The starting design is a nanobody (VHH) of 113 residues, modelled against a DUF1273 family protein from Actinomycetes. The target sequence may represent a single domain of that protein.

Target: MEHVPPWGRVACTGHRPQHLPTGSQQWLFGEFIRIAVRLREEYGTTIALSGGAAGADLLWAEAAQEAGLTTWLYLPCPDLDARWTRPWRNRLAAAVDGAGRVVMLGTRYCVQLLHERNARLVADSEAVVAAHDPCHRSGGSLSTMRRAWDQHRPILRVDVRNRRTTFVTRRP

Starting design: DVQLVESGGGLVQPGGSLRLSCAASESISRINLLAWYRQGPGEQRELVAVIASDGSTNYADSVKGRFTISRDNAKNMVYLLMSNLRPEDTAVYYCNRINTEPWGQGTQVTVSS

The two are predicted to dock like this:
């Protein structure tokens, strides 16, 4: 029997709500639950890491909690949600209350803290789930995917446009 | 709903110290982020310090090195130790969960000779 090394900690990167295809969030949530359960059962995953951003990050945190994983939130600052809609602000608050750990990088918004948050997500994880639209060729999620690639983290690709997951593991 | 009640404010001279207390009506051991805010006369409420459940802390630049936030989960208390106080630290200080309503009445800190 071939053993895959355990991926105890798995982070997410992905799009903000405005860059997710219309109607895809419900599908993505269900897909994240399926992935989180498989990671728990087959890859030894116990902890899901999330950057707490509206969209994919929070969907991942919510799905991971549903799947029985402990969540760790990496927040750049306490007021990251200042310009969000009320439903997304409420979802962040609930994710914070449900997390096993919260890492707060700073006290005021600045772009450097977003970069530091993304770097910490990759550094603290063994694998990354990337929820992206292949046609969207720029943004923070691509930068985080590149960090993961450069640090030899396996990337599980969730194509939100075509609704397809490539469960790709890289050799240890 | 967790009720958070601030106390320990007062009049203090510049350079002095003061310790604020925040008593919770229920267990805080499951509350990940607790914070002190302050609101000066005619100003917006601002975050001063935050403490996570794992004990990690962050501070606003204006108070870094002078203020210390701590929590005692066994006693359901959050504290703010303020040292080397300045007139610009004069404000009503509030204890709360991050970005959560409602706010308590706060405790007044006045730094003046």
């Amino acid at each position: 029997m071939e053993h895959v090394p355990p991926w105890g900690r798995v982070a997410c990167t992905g799009h903000r709500p405005q860059h997710l295809p219309t109607g895809s969030q419900q599908w993505l949530f269900g897909e994240f639950i399926r992935i989180a359960v498989r990671l728990r059962e087959e890859y030894g995953t116990t902890i899901a890491l999330s950057g707490g951003a509206a969209g994919a990050d929070l969907l991942w945190a919510e799905a991971a909690q549903e799947a029985g994983l402990t969540t760790w939130l990496y927040l750049p600052c306490p007021d990251l949600d200042a310009r969000w809609t009320r439903p997304w602000r409420n979802r962040l608050a609930a994710a914070v209350d449900g997390a096993g750990r919260v890492v707060m990088l700073g006290t005021r918004y600045c772009v450097q803290l977003l970069h530091e948050r993304n770097a910490r997500l990759v550094a603290d994880s063994e694998a990354v789930v990337a929820a992206h639209d292949p046609c969207h060729r720029s943004g923070g999620s691509l930068s985080t995917m590149r960090r993961a690639w450069d640090q030899h983290r396996p990337i599980l690709r969730v194509d939100v446009r075509n609704r397809r997951t490539t469960f790709v593991t890289r050799r240890p | 709903d967790v009720q958070l009640v601030e106390s320990g404010g007062g009049l203090v001279q510049p350079g002095g110290s003061l310790r604020l207390s925040c008593a919770a009506s229920e267990s805080i051991s499951r509350i990940n982020l607790l914070a002190w805010y302050r609101q000066g006369p005619g100003e917006q409420r601002e975050l001063v310090a935050v403490i996570a459940s794992d004990g990690s802390t962050n501070y606003a630049d204006s108070v870094k090195g002078r203020f210390t936030i701590s929590r005692d989960n066994a006693k359901n208390m959050v504290y703010l130790l303020m040292s080397n106080l300045r007139p610009e630290d004069t404000a009503v200080y509030y204890c709360n969960r991050i970005n959560t309503e409602p706010w308590g009445q706060g405790t007044q800190v006045t730094v003046s000779s």

Residues are numbered sequentially along each chain, not by an antibody scheme. All structures and binding effects described here come from computation rather than experiment.

The binder sits across a helix, a strand and neighbouring loops of the target. In CDR1, Asn32 hydrogen-bonds to the backbone of target Val96 and Ala99 and rests against Val102, while Leu33 lies on target Val96, Val102 and Met104. Asp54 in CDR2 forms a salt bridge with target Arg101, and Arg97 in CDR3 forms one with target Asp97. Around target Pro78, the binder's Ile98 touches the proline, Asn99 hydrogen-bonds to its backbone, and framework Leu47 contacts both it and target Thr107. Each variant is compared with its parent, the best design up to that point.

## Asn32Asp, Val50Leu and Ser56Asn

According to the structural model, Asn32Asp, Val50Leu and Ser56Asn together greatly decrease binding. In the parent, CDR2 residues Val50 and Ser56 only graze target Met104 and Val102, respectively, while Asn32 bonds to the target backbone. The variant cannot be placed reliably on the target. Aspartate lacks asparagine's hydrogen-bond donor, which may matter, but the substitutions are not separated. The starting design remains the parent.

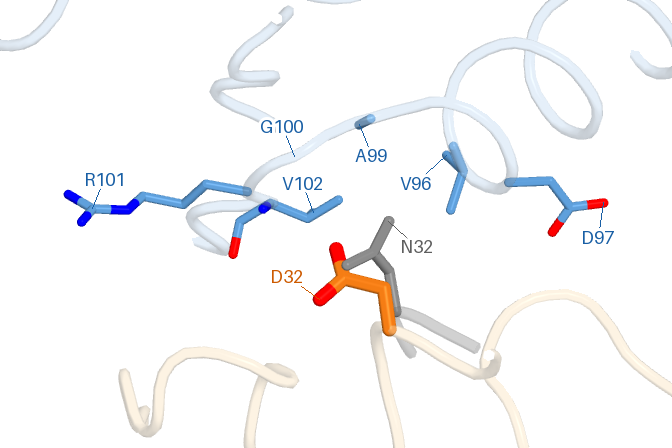
Asn32Asp beside target Val96, Ala99 and Val102, with the old side chain in gray, the new one in orange and target residues in blue. The close-ups each come from a single predicted structure, whose polar contacts are dashed; the discussion ignores those that don't recur across predictions.

## Asn99Phe

Change: Asn99Phe. Predicted effect on the binder's hold on the target: tighter. This CDR3 position gives up its hydrogen bond to the backbone of target Pro78, and the ring settles among target Leu75, Pro78, Leu80, Asp81, Leu92, Ala93 and Val96. Burying an aromatic side chain in this mostly hydrophobic pocket probably outweighs the lost bond. Phe99 is carried forward.

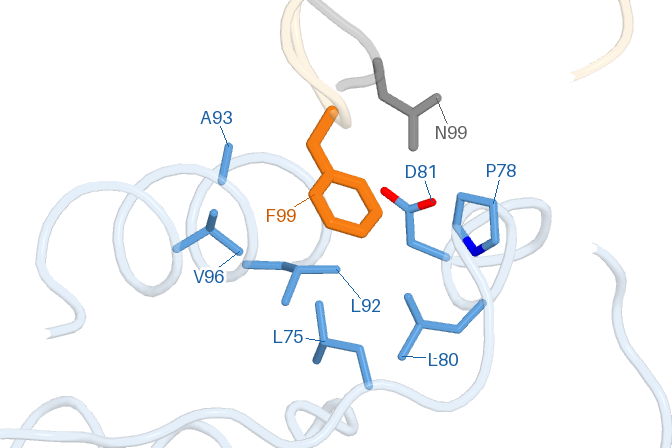
Asn99Phe with target Leu75, Pro78, Leu80, Asp81, Leu92, Ala93 and Val96.

## Thr100Arg

Our model estimates that Thr100Arg boosts binding. Thr100 in CDR3 has no consistent contact with the target. The longer arginine lies against Ala93 on the target helix and forms a salt bridge with Asp97, so both reach and positive charge seem useful here. Arg100 joins the parent.

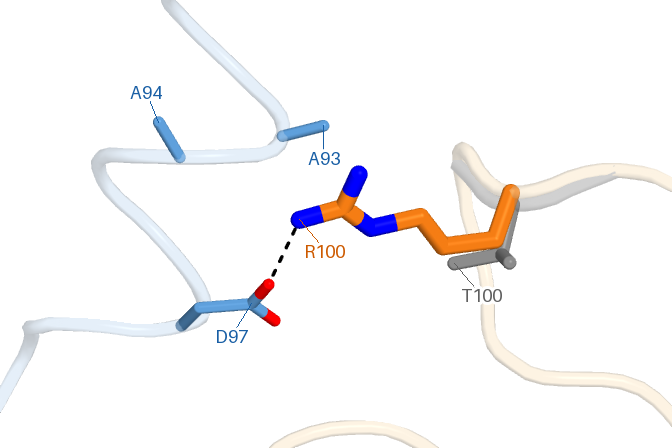
Thr100Arg near target Ala93, Ala94 and Asp97.

## Ser53Gly and Asn58Val

For the variant with Ser53Gly and Asn58Val, both in CDR2, the predicted affinity improves. Position 53 makes no lasting contact as either residue. Asn58 hydrogen-bonds to the backbone of target Met104 and touches Gly106, whereas valine makes nonpolar contact with Met104, Gly106 and Thr107. That broader packing may help, though glycine could also contribute by letting the loop relax. Both substitutions are kept.

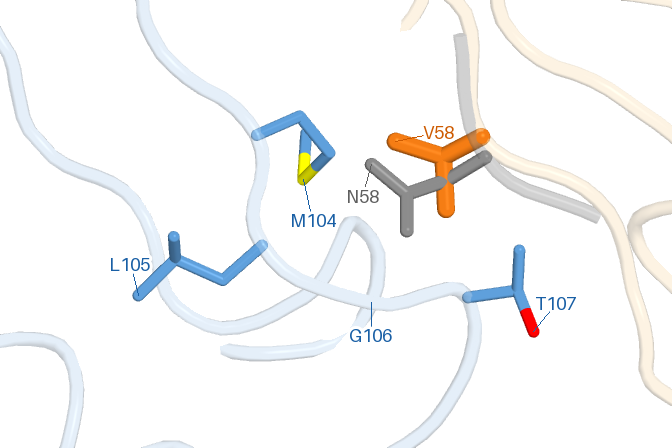
Asn58Val alongside target Met104, Leu105, Gly106 and Thr107.

## Ser56Glu

In the model, Ser56Glu seems inconsequential for binding when placed in this parent. Neither serine nor glutamate at this CDR2 position holds a contact with the target, so the added charge apparently finds no partner. The parent keeps Ser56.

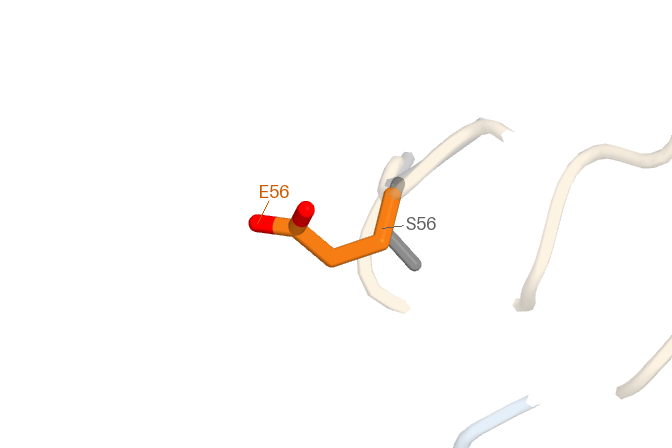
Ser56Glu, with no target residue close enough to be drawn.

## Leu33Trp

The Leu33Trp variant is dropped, as it is predicted to bind far worse. Leucine fits against target Val96, Val102 and Met104, but with tryptophan the model finds no convincing arrangement of the complex. The indole is probably too bulky for this CDR1 site, even though the surface is hydrophobic.

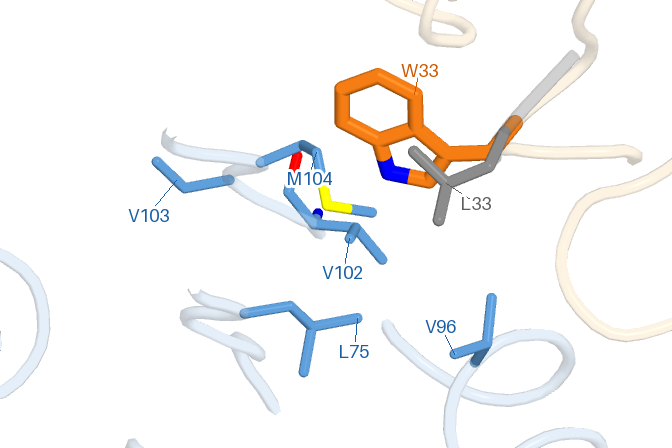
Leu33Trp with target Leu75, Val96, Val102 and Met104.

## Arg97Asn

According to the structural model, Arg97Asn decreases binding. The shorter, neutral asparagine loses the salt bridge to target Asp97 and makes no replacement contact. The binder's Arg100 also slips off target Ala93. This suggests that Arg97 is useful even with a second arginine nearby, and it stays in the parent.

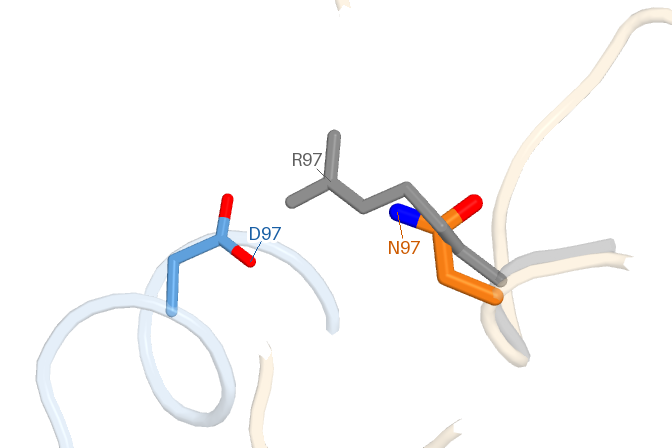
Arg97Asn opposite target Asp97.

## Ala52Leu and Ile98Phe

Change: Ala52Leu with Ile98Phe. Computed effect on the binder's hold: much looser. In CDR2, Leu52 presses against target Val102, which alanine only brushes. Phe98 leaves target Pro78 for Leu75, Leu92 and Val96, part of the pocket that Phe99 fills in the parent.

The binder shifts, Leu33 loses target Val102 and Met104, and Asp54 loses its salt bridge to target Arg101. The added bulk appears to gain local contacts at the expense of the overall fit. Neither substitution is kept.

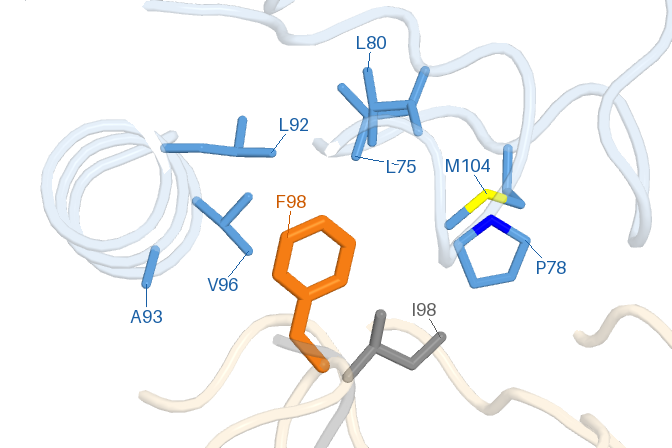
Ile98Phe with target Leu75, Pro78, Leu92 and Val96.

## Asp54Glu and Arg100Ser

Our model estimates that Asp54Glu with Arg100Ser sharply diminishes binding. Glu54 keeps the negative charge but only skims target Arg101 and Val102, without a salt bridge. Ser100 reaches neither Ala93 nor Asp97 on the target. Losing charge pairs at separate parts of the interface plausibly explains the drop, though each one's share is unknown. The parent is unchanged.

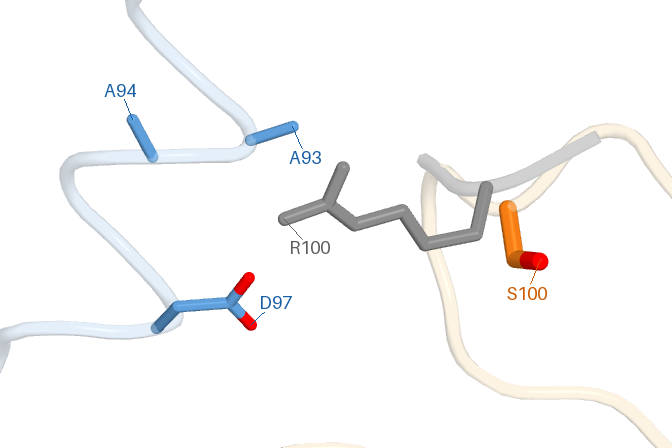
Arg100Ser near target Ala93, Ala94 and Asp97.

## Ile98Leu

For the Ile98Leu variant, the computed affinity declines. Leucine still touches target Pro78, but framework Leu47 loses its contact with target Thr107. The contacts explain little more, although moving the side-chain branch away from the backbone may alter how CDR3 sits. The parent retains Ile98.

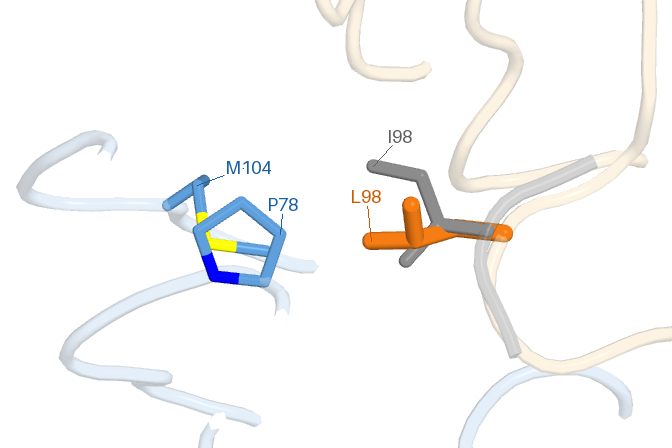
Ile98Leu beside target Pro78 and Met104.

## Ile98Val and Arg100Thr

It seems from the prediction that Ile98Val and Arg100Thr, taken together, make little difference to binding. Valine preserves the contact with target Pro78, while threonine gives up target Ala93 and the salt bridge to Asp97. Since Thr100Arg alone is a predicted gain, valine may be offsetting its reversal, but the contacts do not show how. The variant is not adopted.

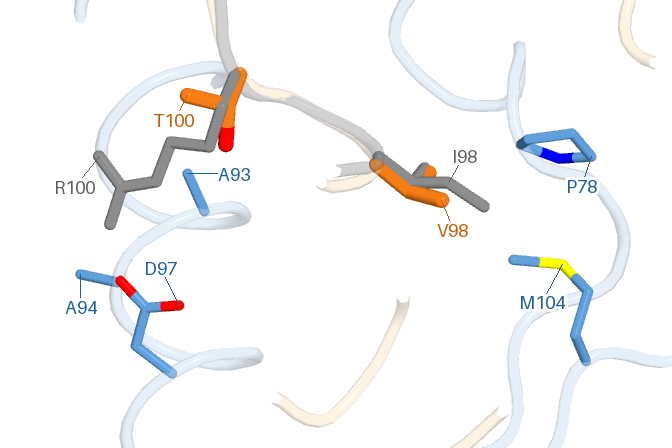
Ile98Val and Arg100Thr with target Pro78, Ala93, Asp97 and Met104.

## Phe99Met

The Phe99Met variant is expected to bind worse and is set aside. Methionine keeps target Leu92 and Val96 but loses Leu75, Pro78, Leu80, Asp81 and Ala93. The binder's Arg100 also loses target Ala93. A slim, flexible hydrophobic chain seems to fill this pocket less well than a broad ring.

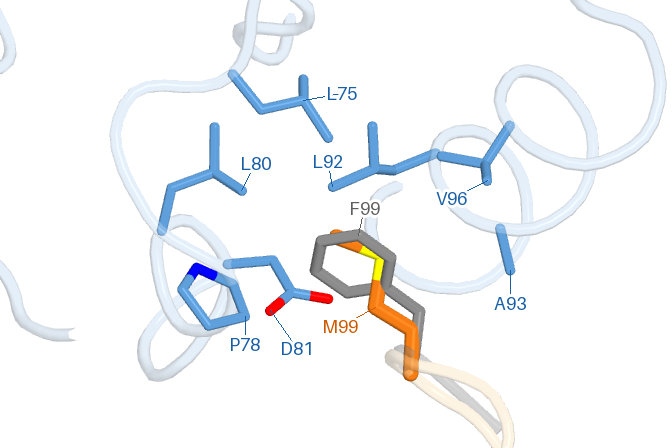
Phe99Met among target Leu75, Pro78, Leu80, Asp81, Leu92, Ala93 and Val96.

## Arg100Val

According to the structural model, Arg100Val decreases binding. Valine has no stable contact with the target, so both the packing against Ala93 and the salt bridge to Asp97 disappear. Like threonine, it is uncharged and probably too short to reach the helix. Arg100 stays.

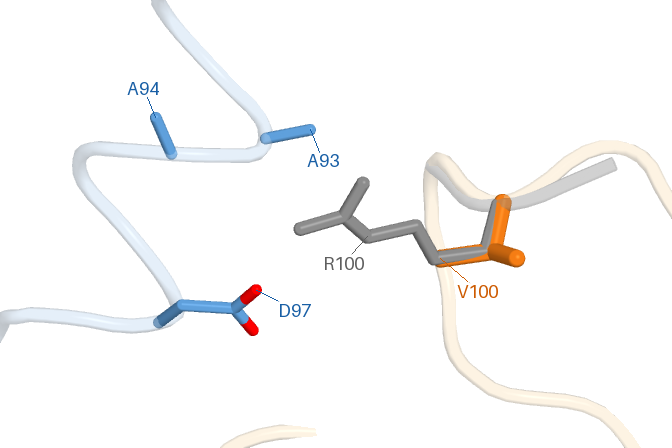
Arg100Val near target Ala93, Ala94 and Asp97.

## Asn32Pro and Asp54Pro

Change: Asn32Pro with Asp54Pro. Modelled effect on the binder's hold: far looser. Pro32 touches target Val96 and Val102 but cannot donate hydrogen bonds to the backbone of Val96 and Ala99. Pro54 loses the salt bridge to target Arg101 and gains nothing in return. These polar losses probably contribute, and the prolines may also distort CDR1 and CDR2. Both are rejected.

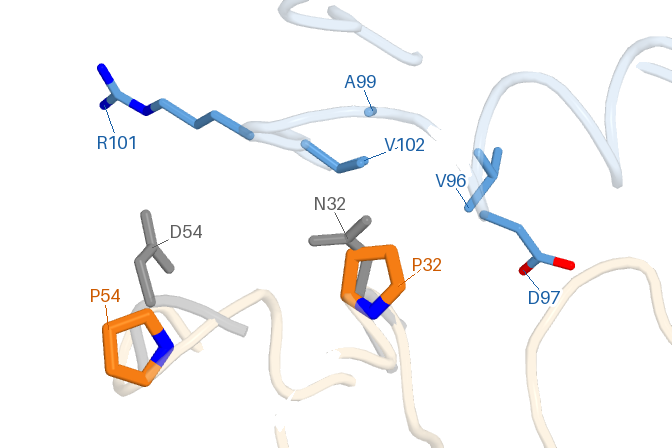
Asn32Pro and Asp54Pro with target Val96, Ala99, Arg101 and Val102.

## Leu33Pro

Our model estimates that Leu33Pro greatly diminishes binding. Proline still meets target Val96 and Val102 but no longer reaches Met104. Elsewhere, Asn32 loses its hydrogen bond to target Val96, Phe99 loses target Leu80, and Arg100 loses target Ala93. Together with the tryptophan result, this suggests that leucine's size and shape help seat the whole interface. Leu33 is retained.

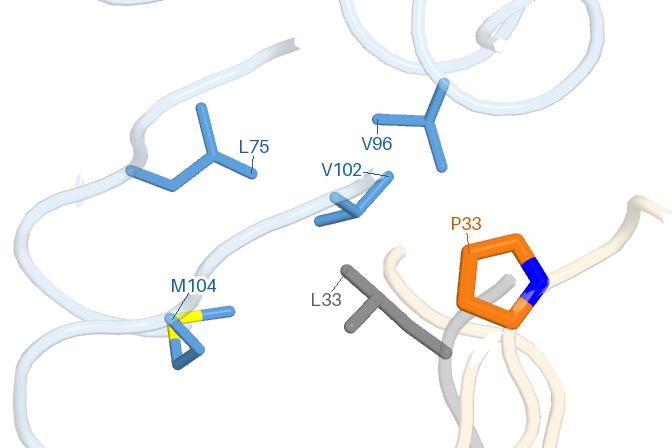
Leu33Pro with target Leu75, Val96, Val102 and Met104.

## Ala52Asn, Ser56Glu and Ile98Val

For the variant combining Ala52Asn, Ser56Glu and Ile98Val, the predicted affinity improves. Asn52 turns a glancing contact with target Val102 into a hydrogen bond to its backbone. Glu56 forms a salt bridge with target Arg101, and Val98 maintains the contact with target Pro78. Target Met104 now touches Phe99 instead of Val58.

Ser56Glu alone makes no such bridge, so its role appears to depend on the accompanying substitutions. No single one can take the credit, and all three enter the parent.

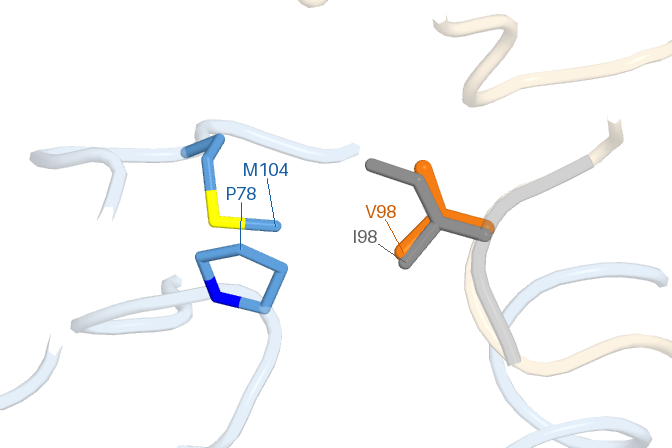
Ile98Val beside target Pro78 and Met104.

## Asn52Met, Glu56Trp and Arg100Glu

In the new parent, Asn52Met, Glu56Trp and Arg100Glu together appear unfavorable to modelled binding. Met52 exchanges the backbone hydrogen bond to target Val102 for nonpolar contact with Val103 and Met104. Trp56 loses the salt bridge to target Arg101 and finds no other partner. Glu100 puts a negative charge near target Asp97, likely replacing attraction with repulsion. Any of these could contribute, and none is kept.

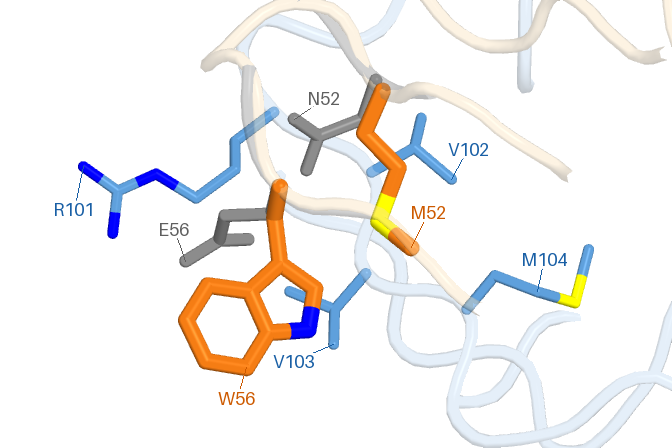
Asn52Met and Glu56Trp along target Arg101, Val102, Val103 and Met104.

## Glu56Ser and Arg100Ile

The variant with Glu56Ser and Arg100Ile is predicted to bind worse and is discarded. Ser56 loses the salt bridge to target Arg101, while Ile100 loses the one to target Asp97 and only brushes Ala93. The binder's Asn52 moves its backbone hydrogen bond from target Val102 to Met104 and also touches Val103. That rearrangement apparently does not make up for the missing charge pairs.

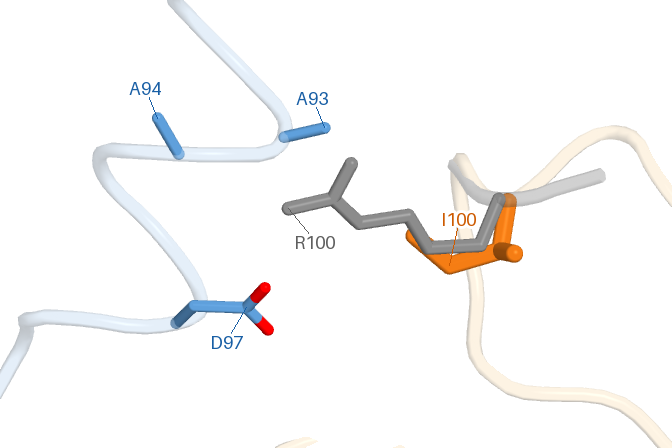
Arg100Ile near target Ala93, Ala94 and Asp97.

## The resulting design

The best design overall carries Ala52Asn, Ser53Gly, Ser56Glu, Asn58Val, Ile98Val, Asn99Phe and Thr100Arg. It is predicted to bind far better than the starting design, and its interface is modelled with confidence.

Final design: DVQLVESGGGLVQPGGSLRLSCAASESISRINLLAWYRQGPGEQRELVAVINGDGETVYADSVKGRFTISRDNAKNMVYLLMSNLRPEDTAVYYCNRVFREPWGQGTQVTVSS

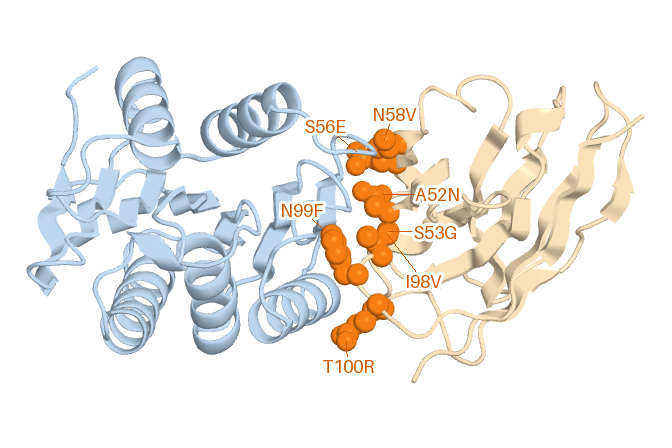
The whole final complex, with the target in pale blue, the binder in pale orange and side chains that differ from the start as orange spheres.

## What this target wants from a binder

The predictions favor a hydrophobic core with complementary charges around it. Phenylalanine at binder position 99 fills the pocket lined by target Leu75, Pro78, Leu80, Leu92 and Val96 better than asparagine or methionine. Leucine at 33 suits target Val96, Val102 and Met104. Target Pro78 is best met by a compact, beta-branched valine or isoleucine at 98, while the binder's Leu47 and Val58 cover the loop around target Thr107.

The favored charges are arginines at binder positions 97 and 100 facing target Asp97, and Asp54 and Glu56 facing target Arg101. Asparagines at 32 and 52 bond to the target backbone. The evidence for positions 32, 52, 54 and 58, and for a benefit from Glu56, comes only from combined substitutions.

The predictions argue against tryptophan or proline at 33, leucine at 98, added bulk at 52 and 98 together, and prolines at 32 and 54 together. They also generally disfavor giving up the salt bridges or placing a negative charge beside target Asp97.